# Side-chain changes in a minibinder against a Xylariales phosphatase-domain protein

The surface covered by the binder had two parts: a largely hydrophobic patch formed by helices, and an exposed strand edge flanked by loops bearing charged residues. It belonged to a tyrosine specific protein phosphatases domain-containing protein from the fungal order Xylariales.

Target sequence: MATSTPPAPATLPNPPFVIILGLPNFRDLGGYPIALQPGKVVRRNLIFRSAEPSRTTDEGIEALKKLGITHVFDLRSEQEFERGVKHGLNRPIKEWEGAVRIFAPVFRHEDYSPEAVALRFQHYGSGHDGFAQVYVSMLLAATGPQNESRPYATILEHLADDSSPPTPVLIHCTAGKDRTGVICALILSLCGVEDEIVAHEYSLTDLGLKSRHAEIIGHLTNEPAFKDDPGGARRMVLAR

Starting sequence of the 70-residue minibinder: MSRRSRDEDEEEHERRIEELFKIIFSGSGGNGSEEERRRRRRRAMNPIRRALIRDEEEDEEDERRRRRRR

Predicted structure:
């Protein structure tokens, strides 16, 4: 079979990527300059982002412990988590000493009606205008009156809590791209990072997921919305 | 590209952030006046900025200490 060697993890820019074995798309959100405050940057070693961590190796878990991560904000839906468990892909991070998993789904049960799922995946597959609509729908789903988890508020309130020194956190969804990217972009913008740099940070996911694109596309093609259009799944994974 | 002054760009950016915070924290506002509610939103934003904005030199020194502790 084909034996082409994908680029080793060492070809990823470091920073901001940090190599965690078995955990794709893992990177530090810090280090970016503050546009109107020369000499100021977003603090490193405080906010990390990634794809879902269920395949992290024991060595990878030790590296996460060394980073001192104390809270893991999981933005996946209950359905995504349950599906991963059914297929043997999920391993809850709460078994990792010193870190607590906070389950804060962006999409709720009602957001998974067959019509709603088909619409979201159709927007992903239809190109440029579809992605903007998806990002608006993520913000609306996360802030809707029936979303009791309030995922983005939960993260921001955690970061605003100055009753003790801050400790590192990890934010993730499945790929670590869209749901995670929205809150990460907001955090950078809140700090005053220039929009072009925020967009660049968002785009780093293309590099961070390169070795897992085939696996992720395979999962998406099992979704009903993509059953007859596998190209749509590929466009969603590879598009910004 | 933009002909706005630095102050005008900063004010516009701050308005956008305040609107996003209003959306995200909907339902958590106080019962007071609009000015009091706006002040509460700003008070939530300041602790995040204090936690995350650092002098680059200080941040580099913290990174060097972290690597030495390995």
């Amino acid at each position: 079979m084909a034996t082409s060697t994908p680029p080793a993890p060492a070809t990823l820019p470091n920073p901001p990527f940090v190599i965690i074995l078995g955990l794709p798309n893992f990177r530090d959100l810090g280090g970016y300059p503050i546009a109107l405050q020369p000499g100021k940057v977003v603090r490193r070693n405080l906010i990390f982002r990634s794809a879902e961590p269920s395949r992290t190796t024991d060595e990878g878990i030790e590296a996460l412990k060394k980073l001192g991560i104390t809270h893991v904000f999981d933005l996946r839906s209950e359905q995504e988590f349950e599906r991963g468990v059914k297929h043997g892909l999920n391993r809850p991070i709460k078994e990792w000493e010193g870190a607590v998993r906070i389950f804060a789904p962006v999409f709720r049960h009602e957001d998974y009606s067959p019509e709603a799922v088909a619409l979201r995946f159709q927007h992903y597959g239809s190109g440029h205008d579809g992605f903007a609509q998806v990002y608006v729908s993520m913000l609306l789903a996360a802030t809707g009156p029936q979303n009791e988890s309030r995922p983005y508020a939960t993260i921001l309130e955690h970061l605003a809590d100055d009753s003790s020194p801050p400790t590192p956190v990890l934010i993730h969804c499945t790929a670590g791209k869209d749901r995670t990217g929205v809150i990460c972009a907001l955090i950078l913008s809140l700090c005053g990072v220039e929009d072009e740099i925020v967009a660049h940070e968002y785009s780093l996911t293309d590099l961070g997921l390169k070795s897992r694109h085939a696996e992720i596309i395979g999962h998406l093609t099992n979704e009903p919305a993509f059953k007859d259009d596998p190209g749509g799944a590929r466009r969603m994974v590879l598009a910004r | 590209m933009s002909r706005r002054s630095r102050d005008e760009d900063e004010e516009e950016h701050e308005r956008r952030i305040e609107e996003l915070f209003k959306i995200i924290f909907s339902g958590s506002g106080g019962n007071g006046s609009e000015e009091e509610r706006r002040r509460r939103r700003r008070r939530a934003m300041n602790p995040i900025r204090r936690a995350l904005i650092r002098d680059e030199e200080e941040d580099e020194e913290d990174e060097r200490r972290r690597r030495r502790r390995r």

The binder's first and second helices lay over the patch, around target residues L156, A160, L186 and L190. A short binder strand and its neighbors formed backbone hydrogen bonds with target G39, V41 and R43, and the third helix continued past target R44 and N45.

All structures and binding changes described here were computed, and none was confirmed by measurement. Each candidate was made from the best design so far, called the baseline, and compared with it.

## F25->I

In the binder's first helix, F25 rested against target A153, L156 and E157. When F25->I was applied, binding was predicted to weaken, and the baseline was kept.

Isoleucine still met A153 and L156 but no longer reached E157. Elsewhere, binder S28 gained contact with target R150, while binder H13 lost its hydrogen bond and packing with target S189. The shorter, branched side chain probably covered this surface less well than the aromatic ring.

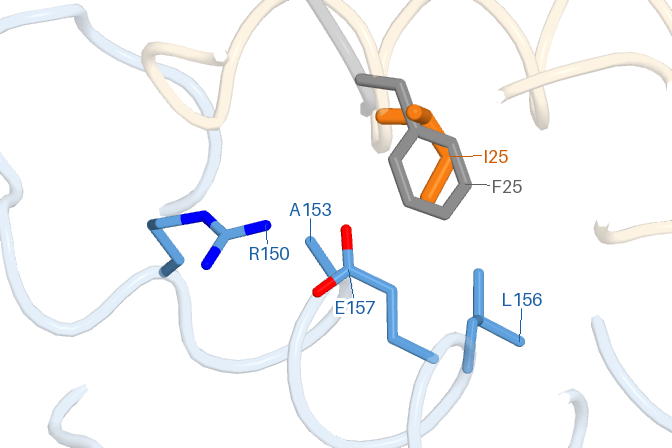
F25->I beside target R150, A153, L156 and E157, with the old side chain gray, the new one orange and target residues blue. These views use one predicted model apiece and draw its polar contacts as dashes; only those that persist from model to model count as bonds in the text.

## A51->S

Binder A51, in the second helix, only grazed target R43, L46 and L159. The computed effect of A51->S on binding was neutral, and it was not adopted.

Serine brushed the same residues and target P166, and binder E60 gained a salt bridge with target R44. The added hydroxyl apparently found no useful partner.

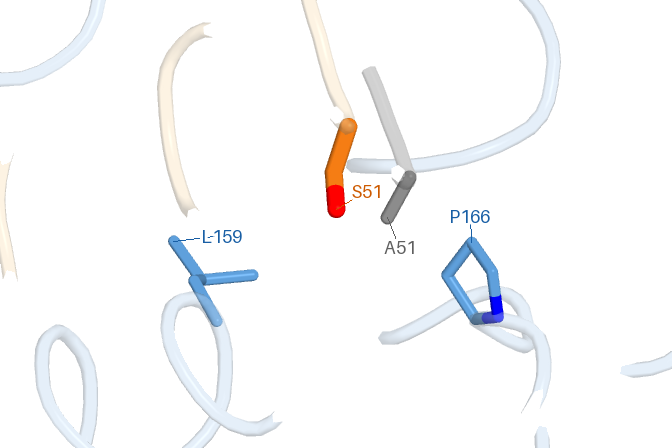
A51->S with target L159 and P166.

## L20->Y

L20, in the binder's first helix, lay against target L186. With L20->Y, binding was expected to stay level with the baseline, which remained in place.

Tyrosine also leaned on L186, suggesting that there was room for a ring but little for it to gain.

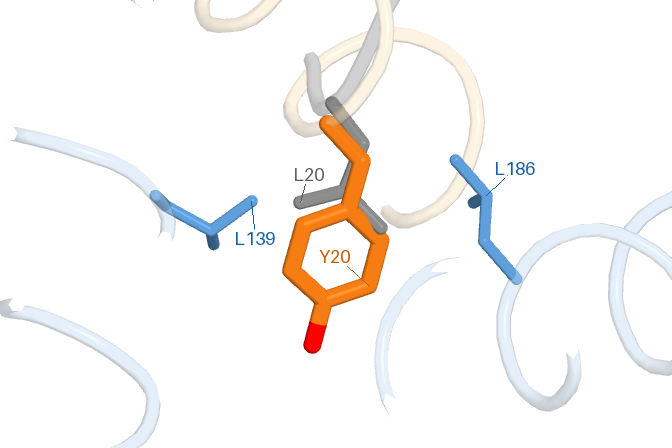
L20->Y with target L139 and L186.

## L20->E

The mutation L20->E replaced the same binder leucine, next to target L186, with an acid. This candidate was predicted to bind about as tightly as the baseline and was set aside.

Glutamate kept the L186 contact, and both touched and hydrogen-bonded to target Y135. That bond may have offset the loss of hydrophobic surface, or the position may simply have been exposed enough to accept leucine, tyrosine and glutamate alike.

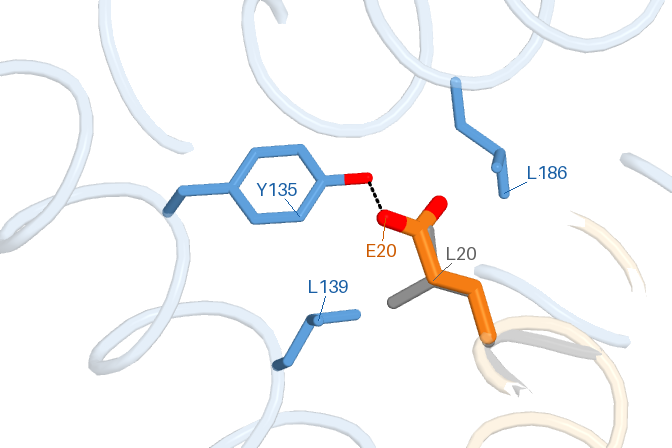
L20->E with target Y135, L139 and L186.

## A44->M

A44, in the binder's second helix, scarcely reached target A160. When A44->M was applied, modelled binding strengthened, and this candidate became the baseline.

Methionine extended across target L156, E157 and A160, and binder P47 gained contact with target D162. The long, flexible side chain probably filled space that alanine had left open, burying more of the helical patch.

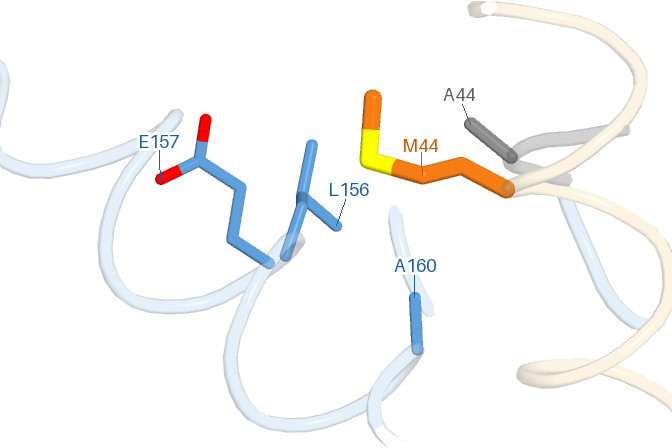
A44->M with target L156, E157 and A160.

## M45->S

The neighboring binder residue, M45, sat against target L190. M45->S was predicted to be unfavorable for binding, so methionine stayed.

Serine made only glancing contact with L190, and binder P47 lost its contact with target D162. A small polar group was probably a poor cover for the nonpolar leucine.

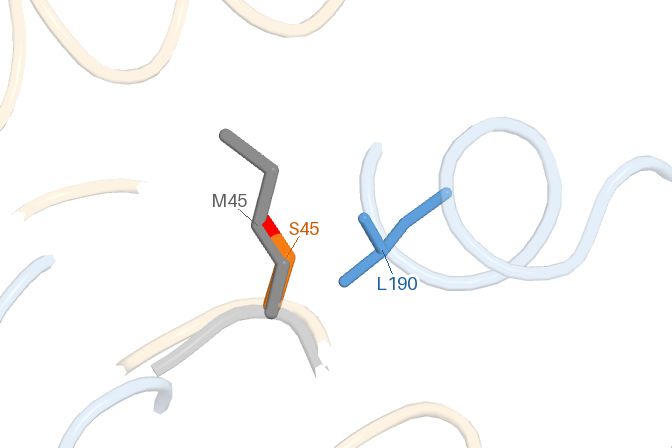
M45->S with target L190.

## A51->L

In the baseline, binder A51 lay just within reach of target R43, L46 and P166. With A51->L, binding was expected to remain level, and alanine was retained.

Leucine settled against target L46, L159 and P166, but binder L52 lost contact with L46, binder I53 with target I34, and binder P47 with target D162. The new packing seemed to come at the expense of existing packing.

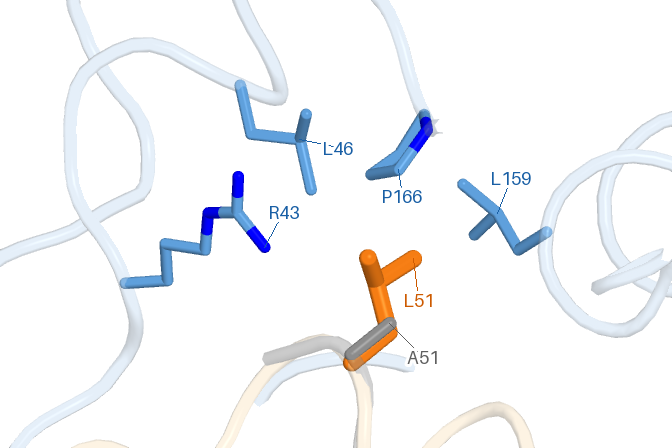
A51->L with target R43, L46, L159 and P166.

## I53->V

On the binder's strand, I53 nestled among target I34, K40 and C191. The I53->V candidate was expected to bind about as tightly as the baseline and was not carried forward.

Valine kept all these partners. Both side chains are beta-branched and suit a strand, and the extra carbon of isoleucine appeared dispensable.

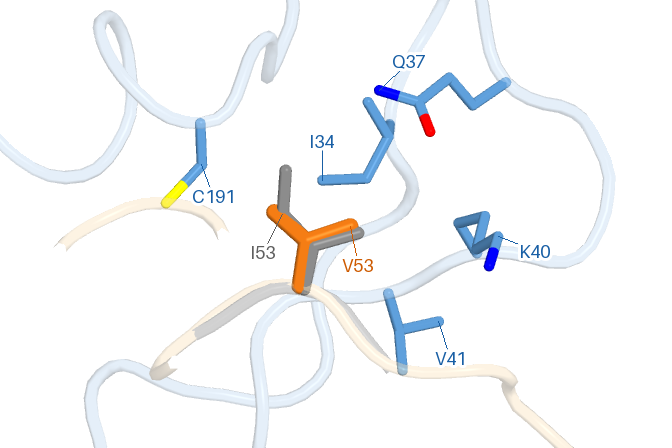
I53->V with target I34, Q37, K40, V41 and C191.

## P47->L

P47, in the binder's second helix, touched target A160 and D162. When P47->L was applied, binding was predicted to strengthen, and the mutation joined A44->M in the baseline.

Leucine had the same partners, while binder M44 lost contact with target E157 and binder D55 lost its packing and salt bridge with target K40. These contacts did not explain the gain. Leucine may have fitted the surface more closely, or removing proline may have relaxed the helix backbone.

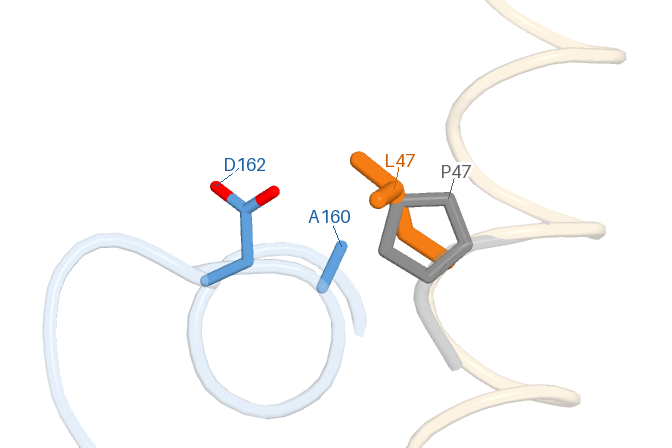
P47->L with target A160 and D162.

## E63->I

In the binder's third helix, E63 formed a hydrogen bond with target N45. The predicted effect of E63->I on binding was neutral, leaving the baseline unchanged.

Isoleucine gave up that bond and leaned on target R44 instead, perhaps exchanging one modest surface interaction for another.

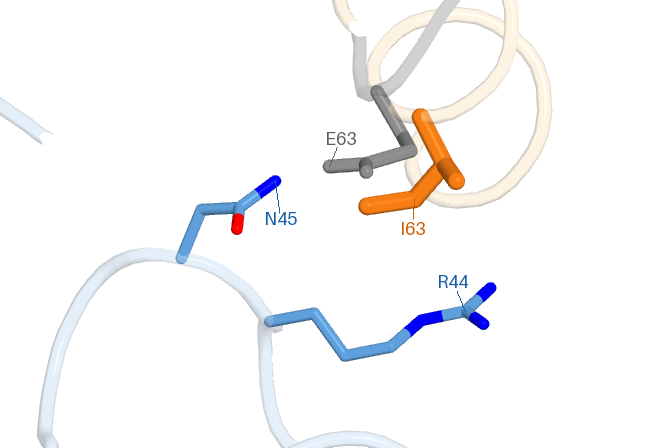
E63->I with target R44 and N45.

## R68->F

Binder R68, late in the third helix, had no lasting contact with the target. With R68->F, computed binding stayed level with the baseline, and arginine was kept.

Phenylalanine found no partner either, presumably because the position lay too far from the target for its chemistry to matter.

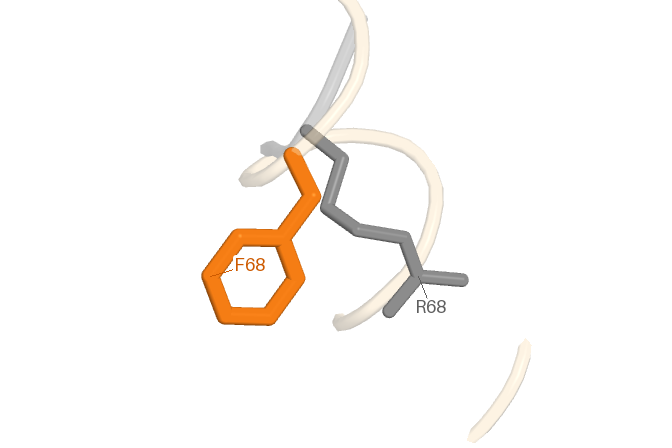
R68->F, with no target residue near enough to be drawn.

## I17->M

I17, in the binder's first helix, fitted against target L186, S189 and L190. The I17->M candidate was predicted to bind about as tightly as the baseline and did not replace it.

Methionine met the same residues, suggesting that either nonpolar side chain could cover this spot.

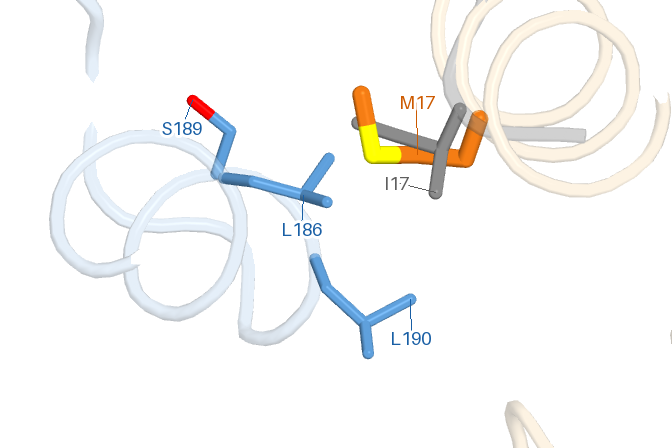
I17->M with target L186, S189 and L190.

## E60->D

Binder E60, in the third helix, only skimmed target R44. When E60->D was applied, modelled binding persisted essentially unchanged, so the baseline stood.

Aspartate formed a salt bridge with R44, and binder D55 regained its bridge with target K40. Such charge pairs may have added little because water competes for them at a protein surface.

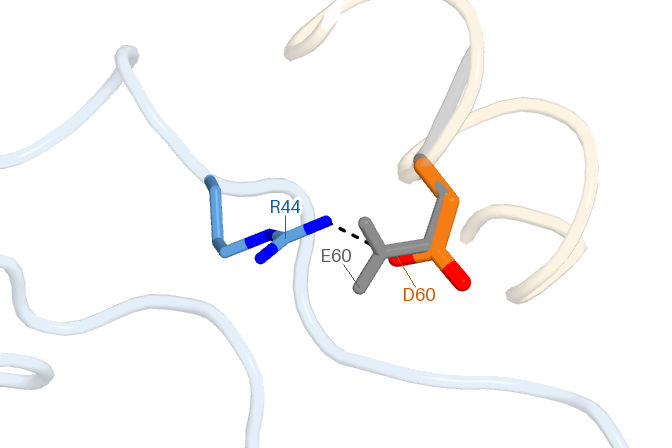
E60->D with target R44.

## D55->N

On the binder's strand, D55 made only faint contact with target G39 and K40 in the baseline. D55->N was computed to be neutral for binding and was not retained.

Asparagine remained just as loosely engaged, which suggested that the negative charge here contributed little.

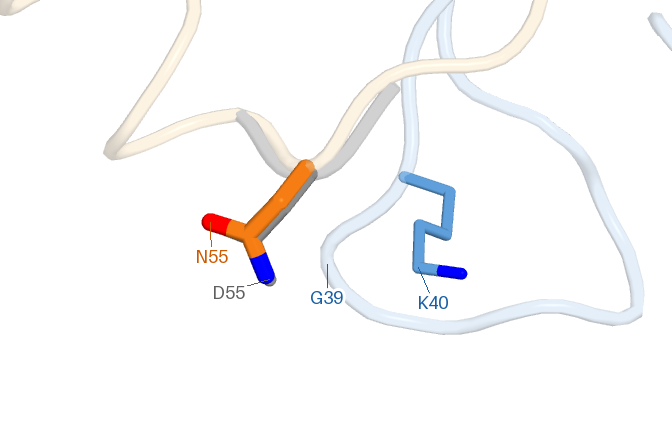
D55->N with target G39 and K40.

## E10->Y

Early in the binder's first helix, E10 rested on target L36. With E10->Y, binding was expected to match the baseline, and glutamate stayed.

Tyrosine lay on the same loop residue without finding further partners. The ring apparently offered no advantage at this edge of the interface.

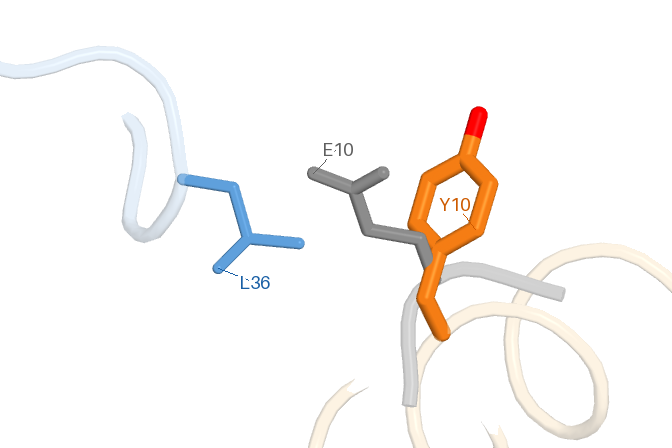
E10->Y with target L36.

## F21->E

F21, in the binder's first helix, sat among target L156, L186 and L190. The F21->E candidate was predicted to bind more weakly than the baseline and was dropped.

Glutamate made no sustained contact with the target. Renewed contacts of binder M44 with target E157 and binder D55 with target K40 did not compensate. The cluster of leucines probably favored a large nonpolar partner and offered nothing to stabilize a charge.

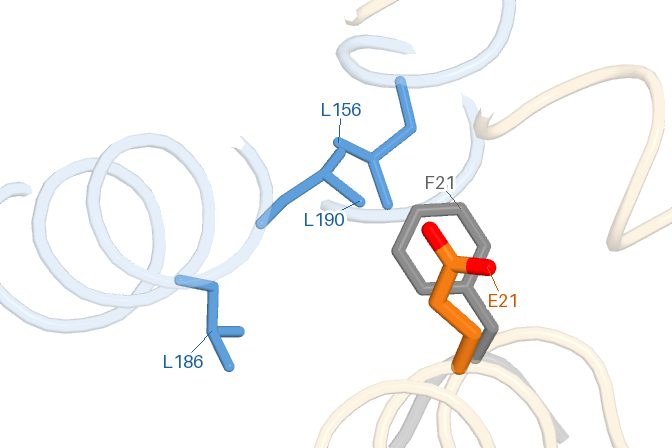
F21->E with target L156, L186 and L190.

## I23->A

Binder I23, also in the first helix, merely brushed target T143. When I23->A was applied, predicted binding held steady, and the baseline was kept.

Alanine also grazed T143, and binder D55 again paired with target K40. The bulk of isoleucine seemed to do little for the interface here.

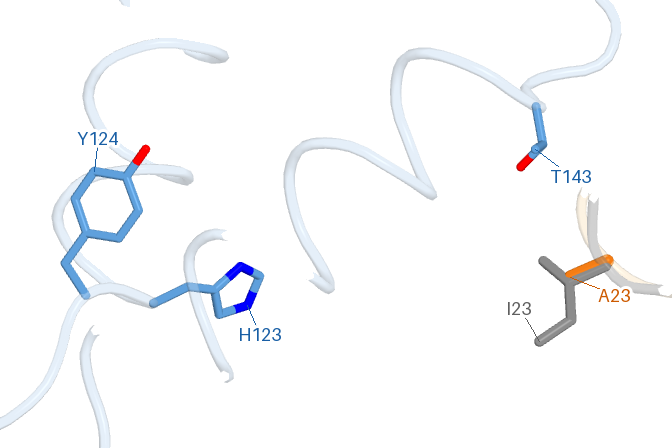
I23->A with target H123, Y124 and T143.

## E10->D

E10->D shortened the binder side chain that lay on target L36 while preserving its charge. The expected effect on binding was neutral, and the mutation was not adopted.

Aspartate still touched L36. Since glutamate, tyrosine and aspartate fared alike, this contact probably depended little on size or charge.

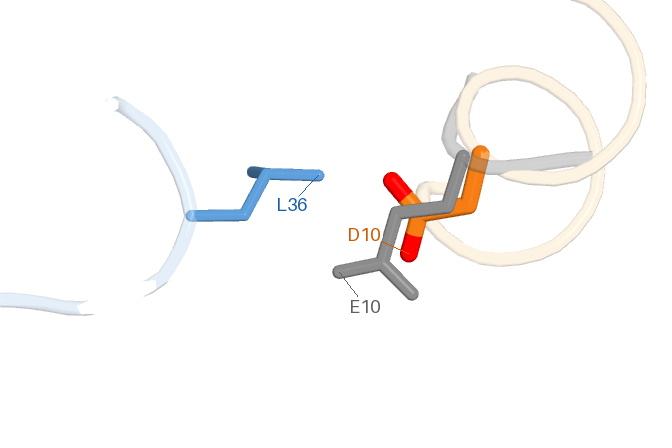
E10->D with target L36.

## The final design: A44->M/P47->L

The best design carried A44->M/P47->L, each mutation having improved predicted binding in its own step. It was predicted to bind far better than the starting design, and its interface was modelled with confidence.

Final sequence: MSRRSRDEDEEEHERRIEELFKIIFSGSGGNGSEEERRRRRRRMMNLIRRALIRDEEEDEEDERRRRRRR

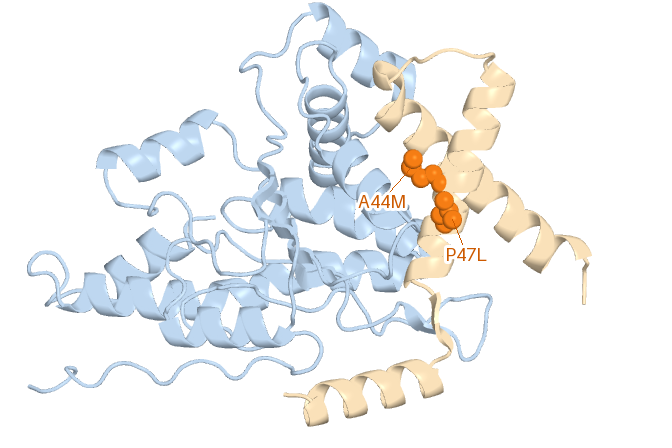
The final complex, with the target pale blue, the binder pale orange and the side chains of A44->M/P47->L as orange spheres.

## What the target wanted from a binder

The predictions favored substantial nonpolar side chains over the target's helical patch. On the binder's first helix, these were F21 against target L156, L186 and L190, and F25 against target A153, L156 and E157. On the second helix, they were M44 reaching target L156, M45 covering target L190, and L47 beside target A160 and D162. Binder positions 17 and 53 each accepted a similar nonpolar replacement.

Binder I24 and I48 also lay on the patch, the backbones of binder L52, R54 and E56 paired with the target's strand edge, and binder D59 formed a salt bridge with target R44. None was mutated, so their importance was inferred from the modelled structure alone.

The changes tried at binder positions 10, 20, 23, 51, 55, 60, 63 and 68 made little predicted difference, even when they added a hydrogen bond or salt bridge. The changes to avoid were those that reduced cover over the patch: an acid at binder position 21, a shorter branched side chain at 25, or a small polar one at 45.